Scientist: The target is a PTS EIIB type-3 domain-containing protein from Erysipelotrichaceae, possibly just one domain of it: MIRIAISCGEGFSSGFLANRLEQEVKDHHLEDRASFIRIPYINLAARQNEVDIAMVMPHIEWKVRADKTQYRIPLYVIPFKVMIKPTVEDYIEDAEDILKLANGKGGRVRFPEEKRTADVTRLCSHRKWLAERSEKQ

The starting minibinder is: QREVLRSLRDFIRALRREARIAEAKGEPREARLYRRAERLARAEVDRYDEDASDAELERAFDRIIFEILRLSAELQ

A model of the two together, with the target as the first chain:
């Protein structure tokens, strides 16, 4: 089971997203794969022991860029386009793949193909996006 | 600041694309949701086009994201 923080500032979006994803975990019977909680970004460093990964809302990416904290967990800034049609399976897949890529190191992690969050155009998990590109051969 | 505003504009383009896709698939309720969200997002960008603070842009973006998440839940 992967414990995932959805993290933003003081707005409502991360709480709504985390609650929706947690409800989908239950509806799709995925409790043994993941859990989702909201952690406000200002509290993330202090509460990082509660989770295995933080998925940070894209509109506060500038806070992640400015942050000097030496995190023990990986942080992943969620691409805006991923949120248009969020599914819990896509979030779990991205969390799994980011944890593997991080290889036990904390701090911000990016998929190699995602140099700039604003330029990411996929609407599904990175894993599915790569598979679709490979099928064209 | 500049990155947040650029990202919001990129999001608006994505909403337009998804509305067109939904129309082509014969999904008019979905298309109307994305066009409604696009109109909201454009209105927010127009309000904050000049020397908007990062906090103001963050709050505007949060409202748009919240509305999209709420409306998309109604389609399930």
């Amino acid at each position: 089971m992967i414990r995932i923080a959805i993290s933003c500032g003081e707005g409502f979006s991360s709480g709504f997203l985390a609650n929706r994803l947690e409800q989908e975990v239950k509806d799709h019977h995925l409790e043994d794969r993941a859990s989702f909680i909201r952690i406000p970004y200002i509290n993330l460093a202090a509460r990082q022991n509660e989770v295995d990964i933080a998925m940070v809302m894209p509109h506060i990416e500038w806070k992640v860029r400015a942050d000097k904290t030496q995190y023990r967990i990986p942080l992943y800034v969620i691409p805006f386009k991923v949120m248009i049609k969020p599914t819990v399976e896509d979030y779990i897949e991205d969390a799994e793949d980011i944890l593997k890529l991080a290889n036990g190191k904390g701090g911000r992690v990016r998929f190699p193909e995602e140099k700039r969050t604003a330029d990411v155009t996929r609407l599904c998990s990175h894993r599915k996006w790569l598979a679709e590109r490979s099928e064209k051969q | 600041q500049r990155e947040v505003l650029r990202s919001l504009r990129d999001f608006i383009r994505a909403l337009r694309r998804e509305a067109r896709i939904a129309e082509a698939k014969g999904e008019p309720r979905e298309a109307r949701l994305y066009r409604r969200a696009e109109r909201l997002a454009r209105a927010e960008v127009d309000r904050y086009d000049e020397d908007a603070s990062d906090a103001e842009l963050e709050r505007a973006f949060d409202r748009i994201i919240f509305e999209i998440l709420r409306l998309s839940a109604e389609l399930q």

Where do they meet?

Colleague: The binder's third helix lies along target F12, S13, F16, H59 and M83, and its first helix reaches target W62, F80, K81 and I84. Its second helix touches target I84 and K85. All structures and binding effects here are computed, and none is measured.

Scientist: The starting design is our reference, then. What does E58L+F66W do to the binder?

Colleague: Predicted affinity falls. On the third helix, binder E58 rests against target I60 and forms a salt bridge with target K63. Leucine loses both and leans on target W62. At binder position 66, tryptophan meets the same target F12, S13 and F16 as phenylalanine. The lost charge pair is a plausible cause, but this round cannot separate the substitutions.

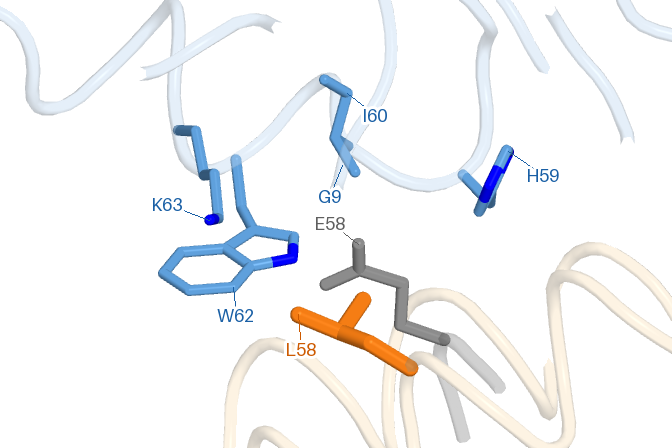
E58L near target I60, W62 and K63, with the old side chain gray, the new one orange and target residues blue. Dashes in these pictures mark polar contacts in a single prediction; the text counts only contacts that most of the models share.

Scientist: What about R70K, farther along that helix?

Colleague: Predicted affinity is essentially unchanged, so the reference stands. Both side chains lie against target F16. Each offers a long hydrocarbon stem ending in a positive charge, which probably makes them interchangeable beside that ring.

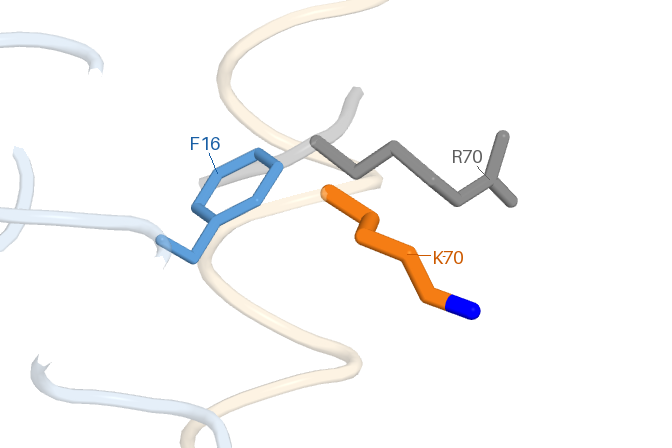
R70K beside target F16.

Scientist: And I65V?

Colleague: It is predicted to bind better and becomes the reference. Valine, one carbon smaller, keeps the third-helix isoleucine's contacts with target S13, H59 and M83, while binder L69 loses touch with target L17. The shorter side chain may fit more comfortably, though the contacts alone don't explain the gain.

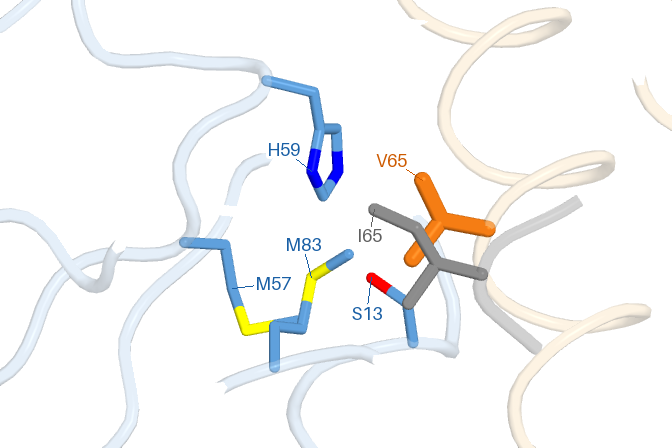
I65V among target S13, M57, H59 and M83.

Scientist: How does F11L+R17W fare, on the first helix?

Colleague: The pair is predicted to destabilize the complex, so we leave it. Leucine retains binder F11's contact with target F80 and adds target I84. Binder R17 sits against target T121, whereas tryptophan only grazes target K81. Losing either the aromatic ring or the arginine could be responsible.

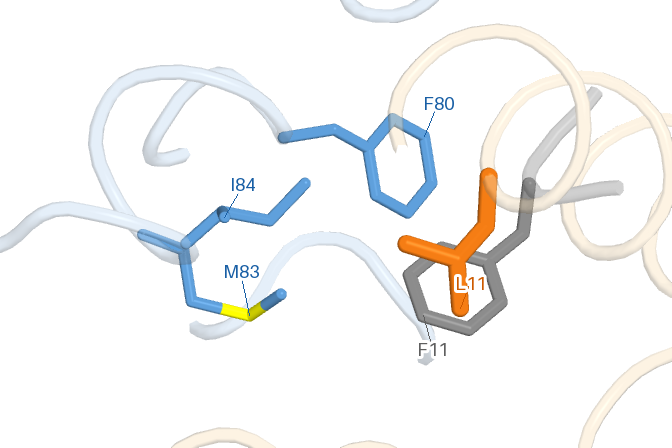
F11L near target F80, M83 and I84.

Scientist: Suppose the next round is E58K.

Colleague: Predicted affinity falls sharply. The lysine rests on target W62, giving up glutamate's contact with target I60 and its salt bridge to target K63. Reversing the charge replaces an attraction to K63 with a possible repulsion, which likely accounts for the loss.

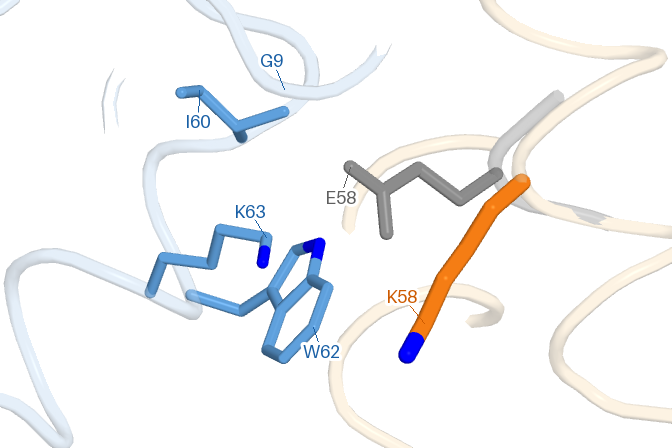
E58K near target I60, W62 and K63.

Scientist: What happens with I21D+D62W?

Colleague: That design is predicted to bind far worse, and it has no reliable modelled placement. In the reference, binder I21 on the first helix just brushes target K81. Binder D62 on the third sits against target G11 and hydrogen-bonds to the backbone of target F12 and S13, as well as to the S13 and H59 side chains. Tryptophan could hardly reproduce that network, so I suspect it, although I21D may contribute.

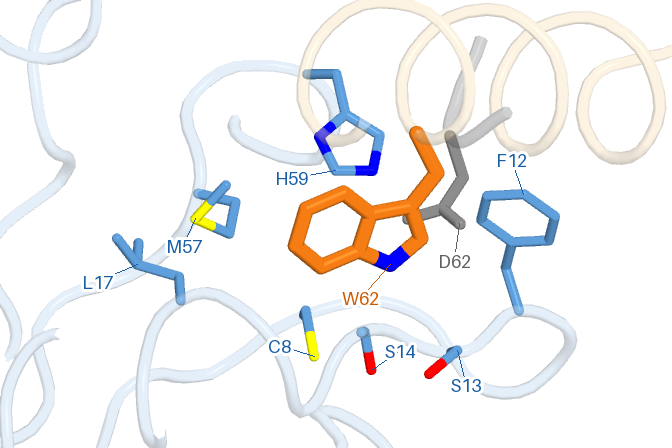
D62W near target C8, F12, S13 and H59.

Scientist: And E58K+R70H together?

Colleague: They are predicted to destabilize the complex severely, leaving its arrangement uncertain. The substitutions remove the glutamate paired with target K63 and the arginine lying against target F16. Since E58K alone causes a large predicted loss, we learn little about the histidine.

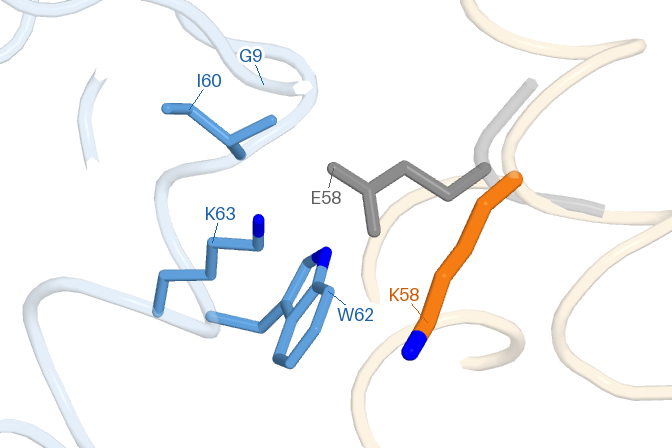
E58K with target G9, I60, W62 and K63 around it.

Scientist: What does E58L do by itself?

Colleague: It is predicted to bind worse. Again leucine trades target I60 and the K63 salt bridge for contact with target W62. This suggests that E58L could account for the first round's loss without F66W. The neutral side chain also costs less than lysine, as an electrostatic explanation would suggest.

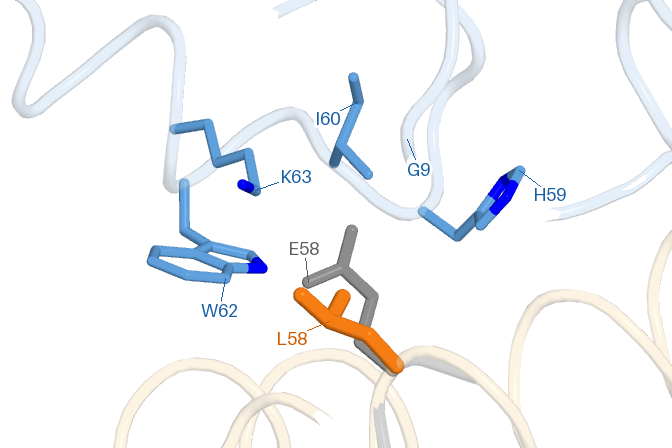
E58L beside target H59, I60, W62 and K63.

Scientist: How about R6I+E58M?

Colleague: Predicted affinity holds about level, and the reference stays. Methionine also moves onto target W62 and lacks the salt bridge. On the first helix, binder R6 lies near the like-charged target R65, while isoleucine makes no lasting contact. Relieving that repulsion may offset the lost bridge, or flexible methionine may fit better than leucine. Either way, the glutamate is replaceable in this combination.

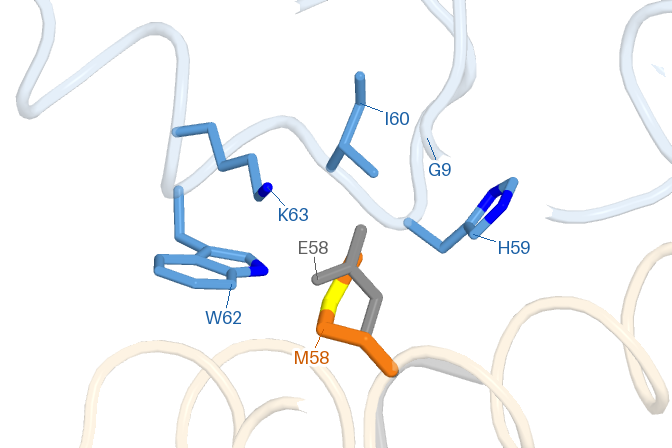
E58M near target I60, W62 and K63.

Scientist: What comes of D62T+S72L?

Colleague: A steep fall in predicted affinity, with no trustworthy bound structure. Binder S72, late in the third helix, makes only slight contact with target I84 in the reference. Binder D62 holds the hydrogen bonds to target F12, S13 and H59. Threonine is polar but uncharged, so it probably cannot stand in for the carboxylate, though leucine's share remains unknown.

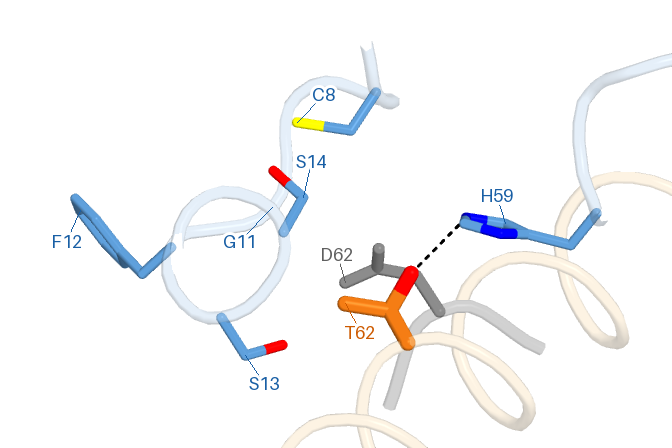
D62T near target G11, F12, S13 and H59.

Scientist: And if the substitutions are F11Y+L69A?

Colleague: The binder is predicted to bind much worse. Tyrosine keeps target F80 and reaches target I84. Binder L69 spans target S13, F16 and M83 from the third helix, but alanine touches only F16. That may leave a hydrophobic gap, although the tyrosine's added hydroxyl could also be costly.

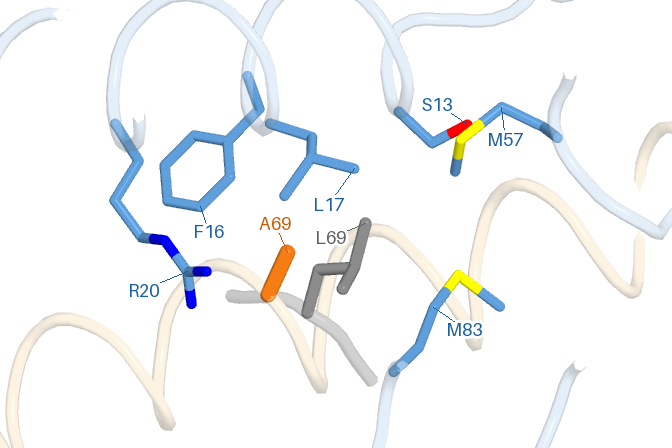
L69A facing target S13, F16 and M83.

Scientist: Where does F61Y+I68V take us?

Colleague: Predicted affinity rises, and both third-helix substitutions enter the reference. Binder F61 touches target H59 and F80, while tyrosine keeps only H59. Valine preserves the isoleucine's contact with target I84. Elsewhere, binder A14 now meets target F80, and binder S72 hydrogen-bonds to the backbone of target I84. The helices may settle more favorably, but neither substitution can take the credit alone.

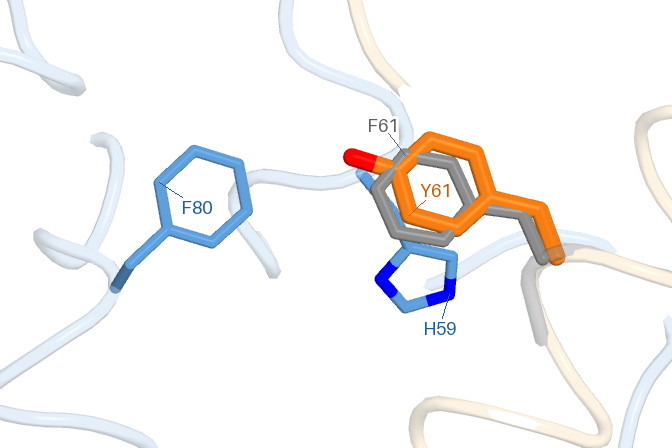
F61Y beside target H59 and F80.

Scientist: What is the effect of D62K?

Colleague: It is predicted to destabilize the complex greatly, and no convincing placement emerges. The aspartate's bonds to target F12, S13 and H59 are what is at stake. Backbone NH groups at the start of a helix, as here, welcome a negative acceptor, whereas lysine is a long, positive donor. This single substitution supports the idea that losing aspartate also hurts the tryptophan and threonine variants.

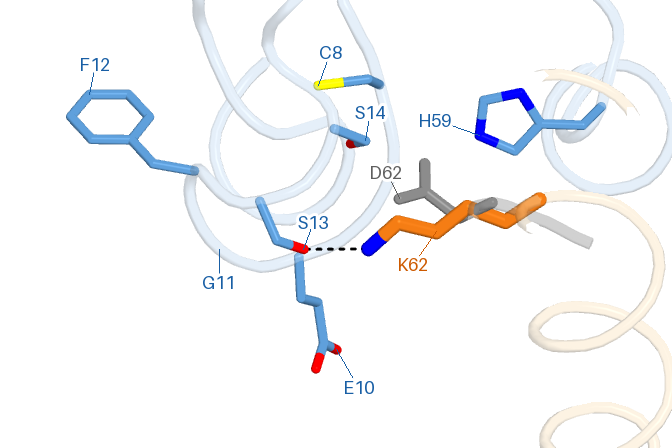
D62K near target G11, F12, S13 and H59.

Scientist: What about F11V+Q76W?

Colleague: Predicted affinity falls a long way. Valine still touches target F80, but has less surface to offer than phenylalanine. At the binder's tail, Q76 hydrogen-bonds to target R20, and tryptophan abandons that for target I84 and K85. The salt bridge from binder E30 to target K85 also disappears. Every F11 replacement so far accompanies a predicted loss, but always with a second substitution.

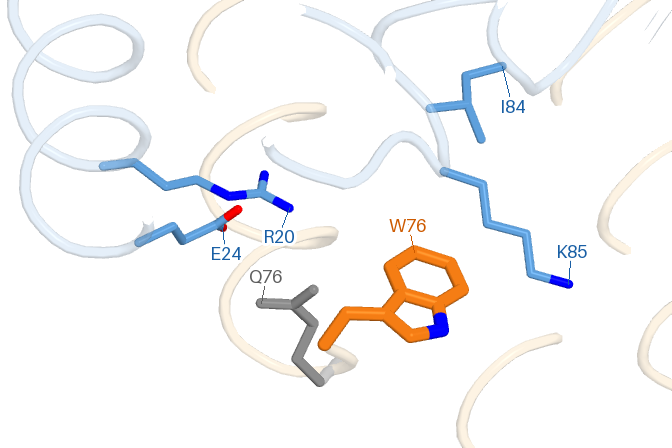
Q76W among target R20, E24, I84 and K85.

Scientist: How does A14F+S72N turn out?

Colleague: It is predicted to bind far better, making it the new reference. On the first helix, alanine touches only target F80, while phenylalanine reaches target F80, K81 and I84. Asparagine loses serine's backbone hydrogen bond and merely skims target I84. Binder R17 also gains a hydrogen bond to the backbone of target A118, and binder L69 reaches target I84. Covering that hydrophobic patch with a ring is the likeliest explanation, though A14F is not isolated.

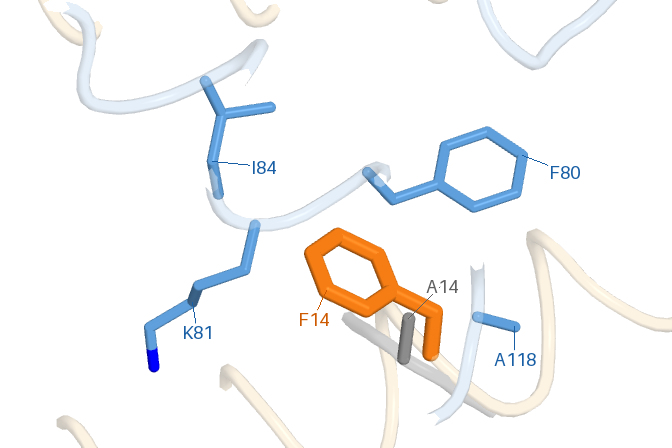
A14F near target F80, K81, I84 and A118.

Scientist: And D10E+A24R, both in the first helix?

Colleague: Predicted binding hardly moves, so neither is kept. Binder D10 is only just in contact with target A118, and the longer glutamate approaches the like-charged target E61. Position 24 has no persistent target contact as either alanine or arginine. Both positions appear peripheral.

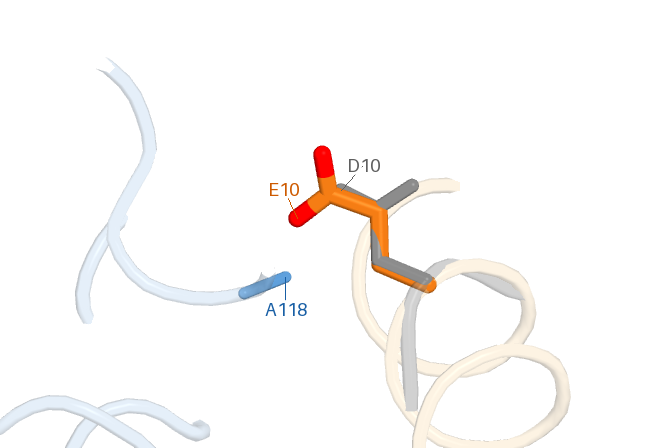
D10E near target A118.

Scientist: What does Y34W do on the second helix?

Colleague: It is predicted to destabilize the complex, and tyrosine stays. Either ring rests against target I84, but with tryptophan, binder V68 and L69 lose that residue. Binder D62 also loses its hydrogen bond to the backbone of target S13. The bulkier ring may nudge the third helix out of place, a cost that a new salt bridge from binder D10 to target R116 apparently doesn't repay.

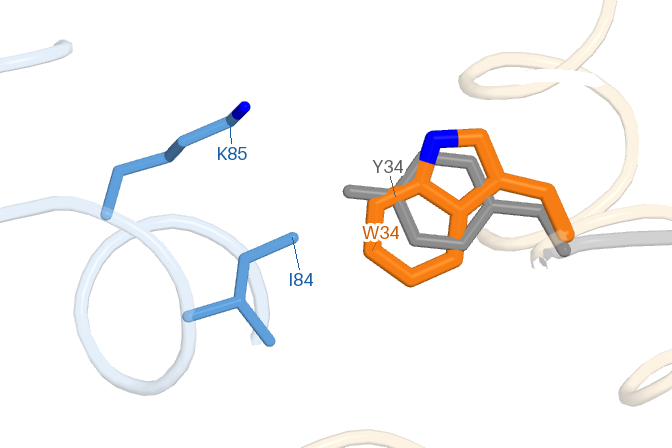
Y34W beside target I84 and K85.

Scientist: And A73K?

Colleague: Predicted affinity remains about the same, so the reference is unchanged. Near the end of the third helix, alanine touches target F16, and lysine extends to target R20 as well. Any benefit from the added contact may be cancelled by bringing positive charges together.

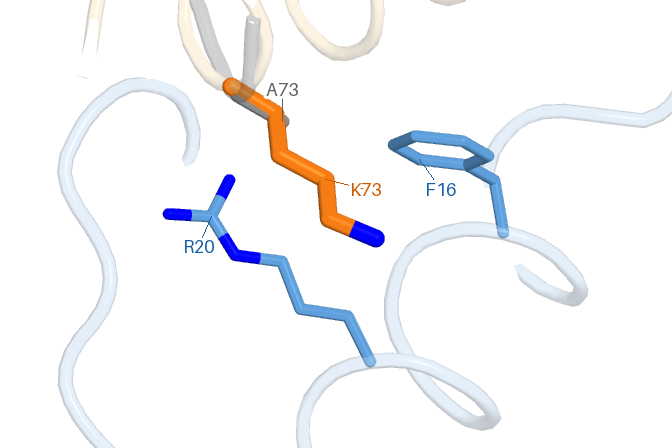
A73K next to target F16 and R20.

Scientist: Which design is best overall?

Colleague: The one carrying A14F+F61Y+I65V+I68V+S72N. It is predicted to bind far better than the start, with a confidently modelled interface: QREVLRSLRDFIRFLRREARIAEAKGEPREARLYRRAERLARAEVDRYDEDASDAELERAYDRIVFEVLRLNAELQ

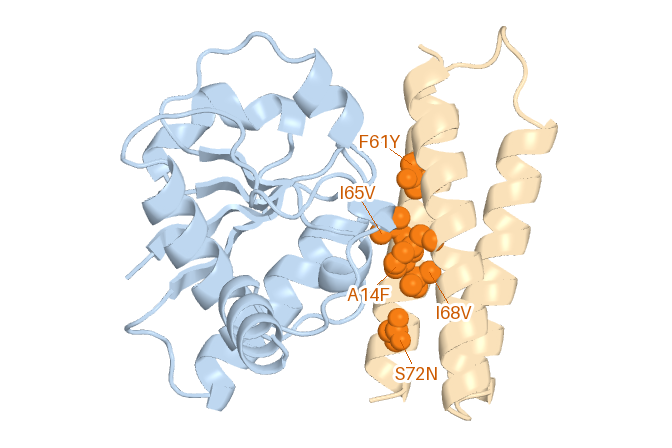
The whole final complex, with the target pale blue, the binder pale orange and side chains that differ from the start as orange spheres.

Scientist: So what does this target want from a binder?

Colleague: The predictions favor aspartate at binder position 62, hydrogen-bonding to target F12, S13 and H59, and glutamate at 58, paired with target K63. Methionine at 58 is tolerated alongside R6I. Around these, they favor well-fitted hydrophobic side chains: binder V65 and L69 against target S13 and M83, and binder F66 and L69 against target F16.

Over target F80 and I84, the favored design uses binder F11, F14, Y34 and V68, with Y61 nearby on target H59. Apart from Y34, the support for these comes from paired substitutions. At the edges, binder E3, R17, E18 and E30 form salt bridges with target R65, D119, K81 and K85, respectively, while binder positions 10, 24, 70 and 73 tolerate the changes tried.

The predictions argue against replacing binder D62, putting lysine or leucine at 58, or enlarging Y34 to tryptophan. Less certainly, they also discourage replacing binder F11 or shrinking L69.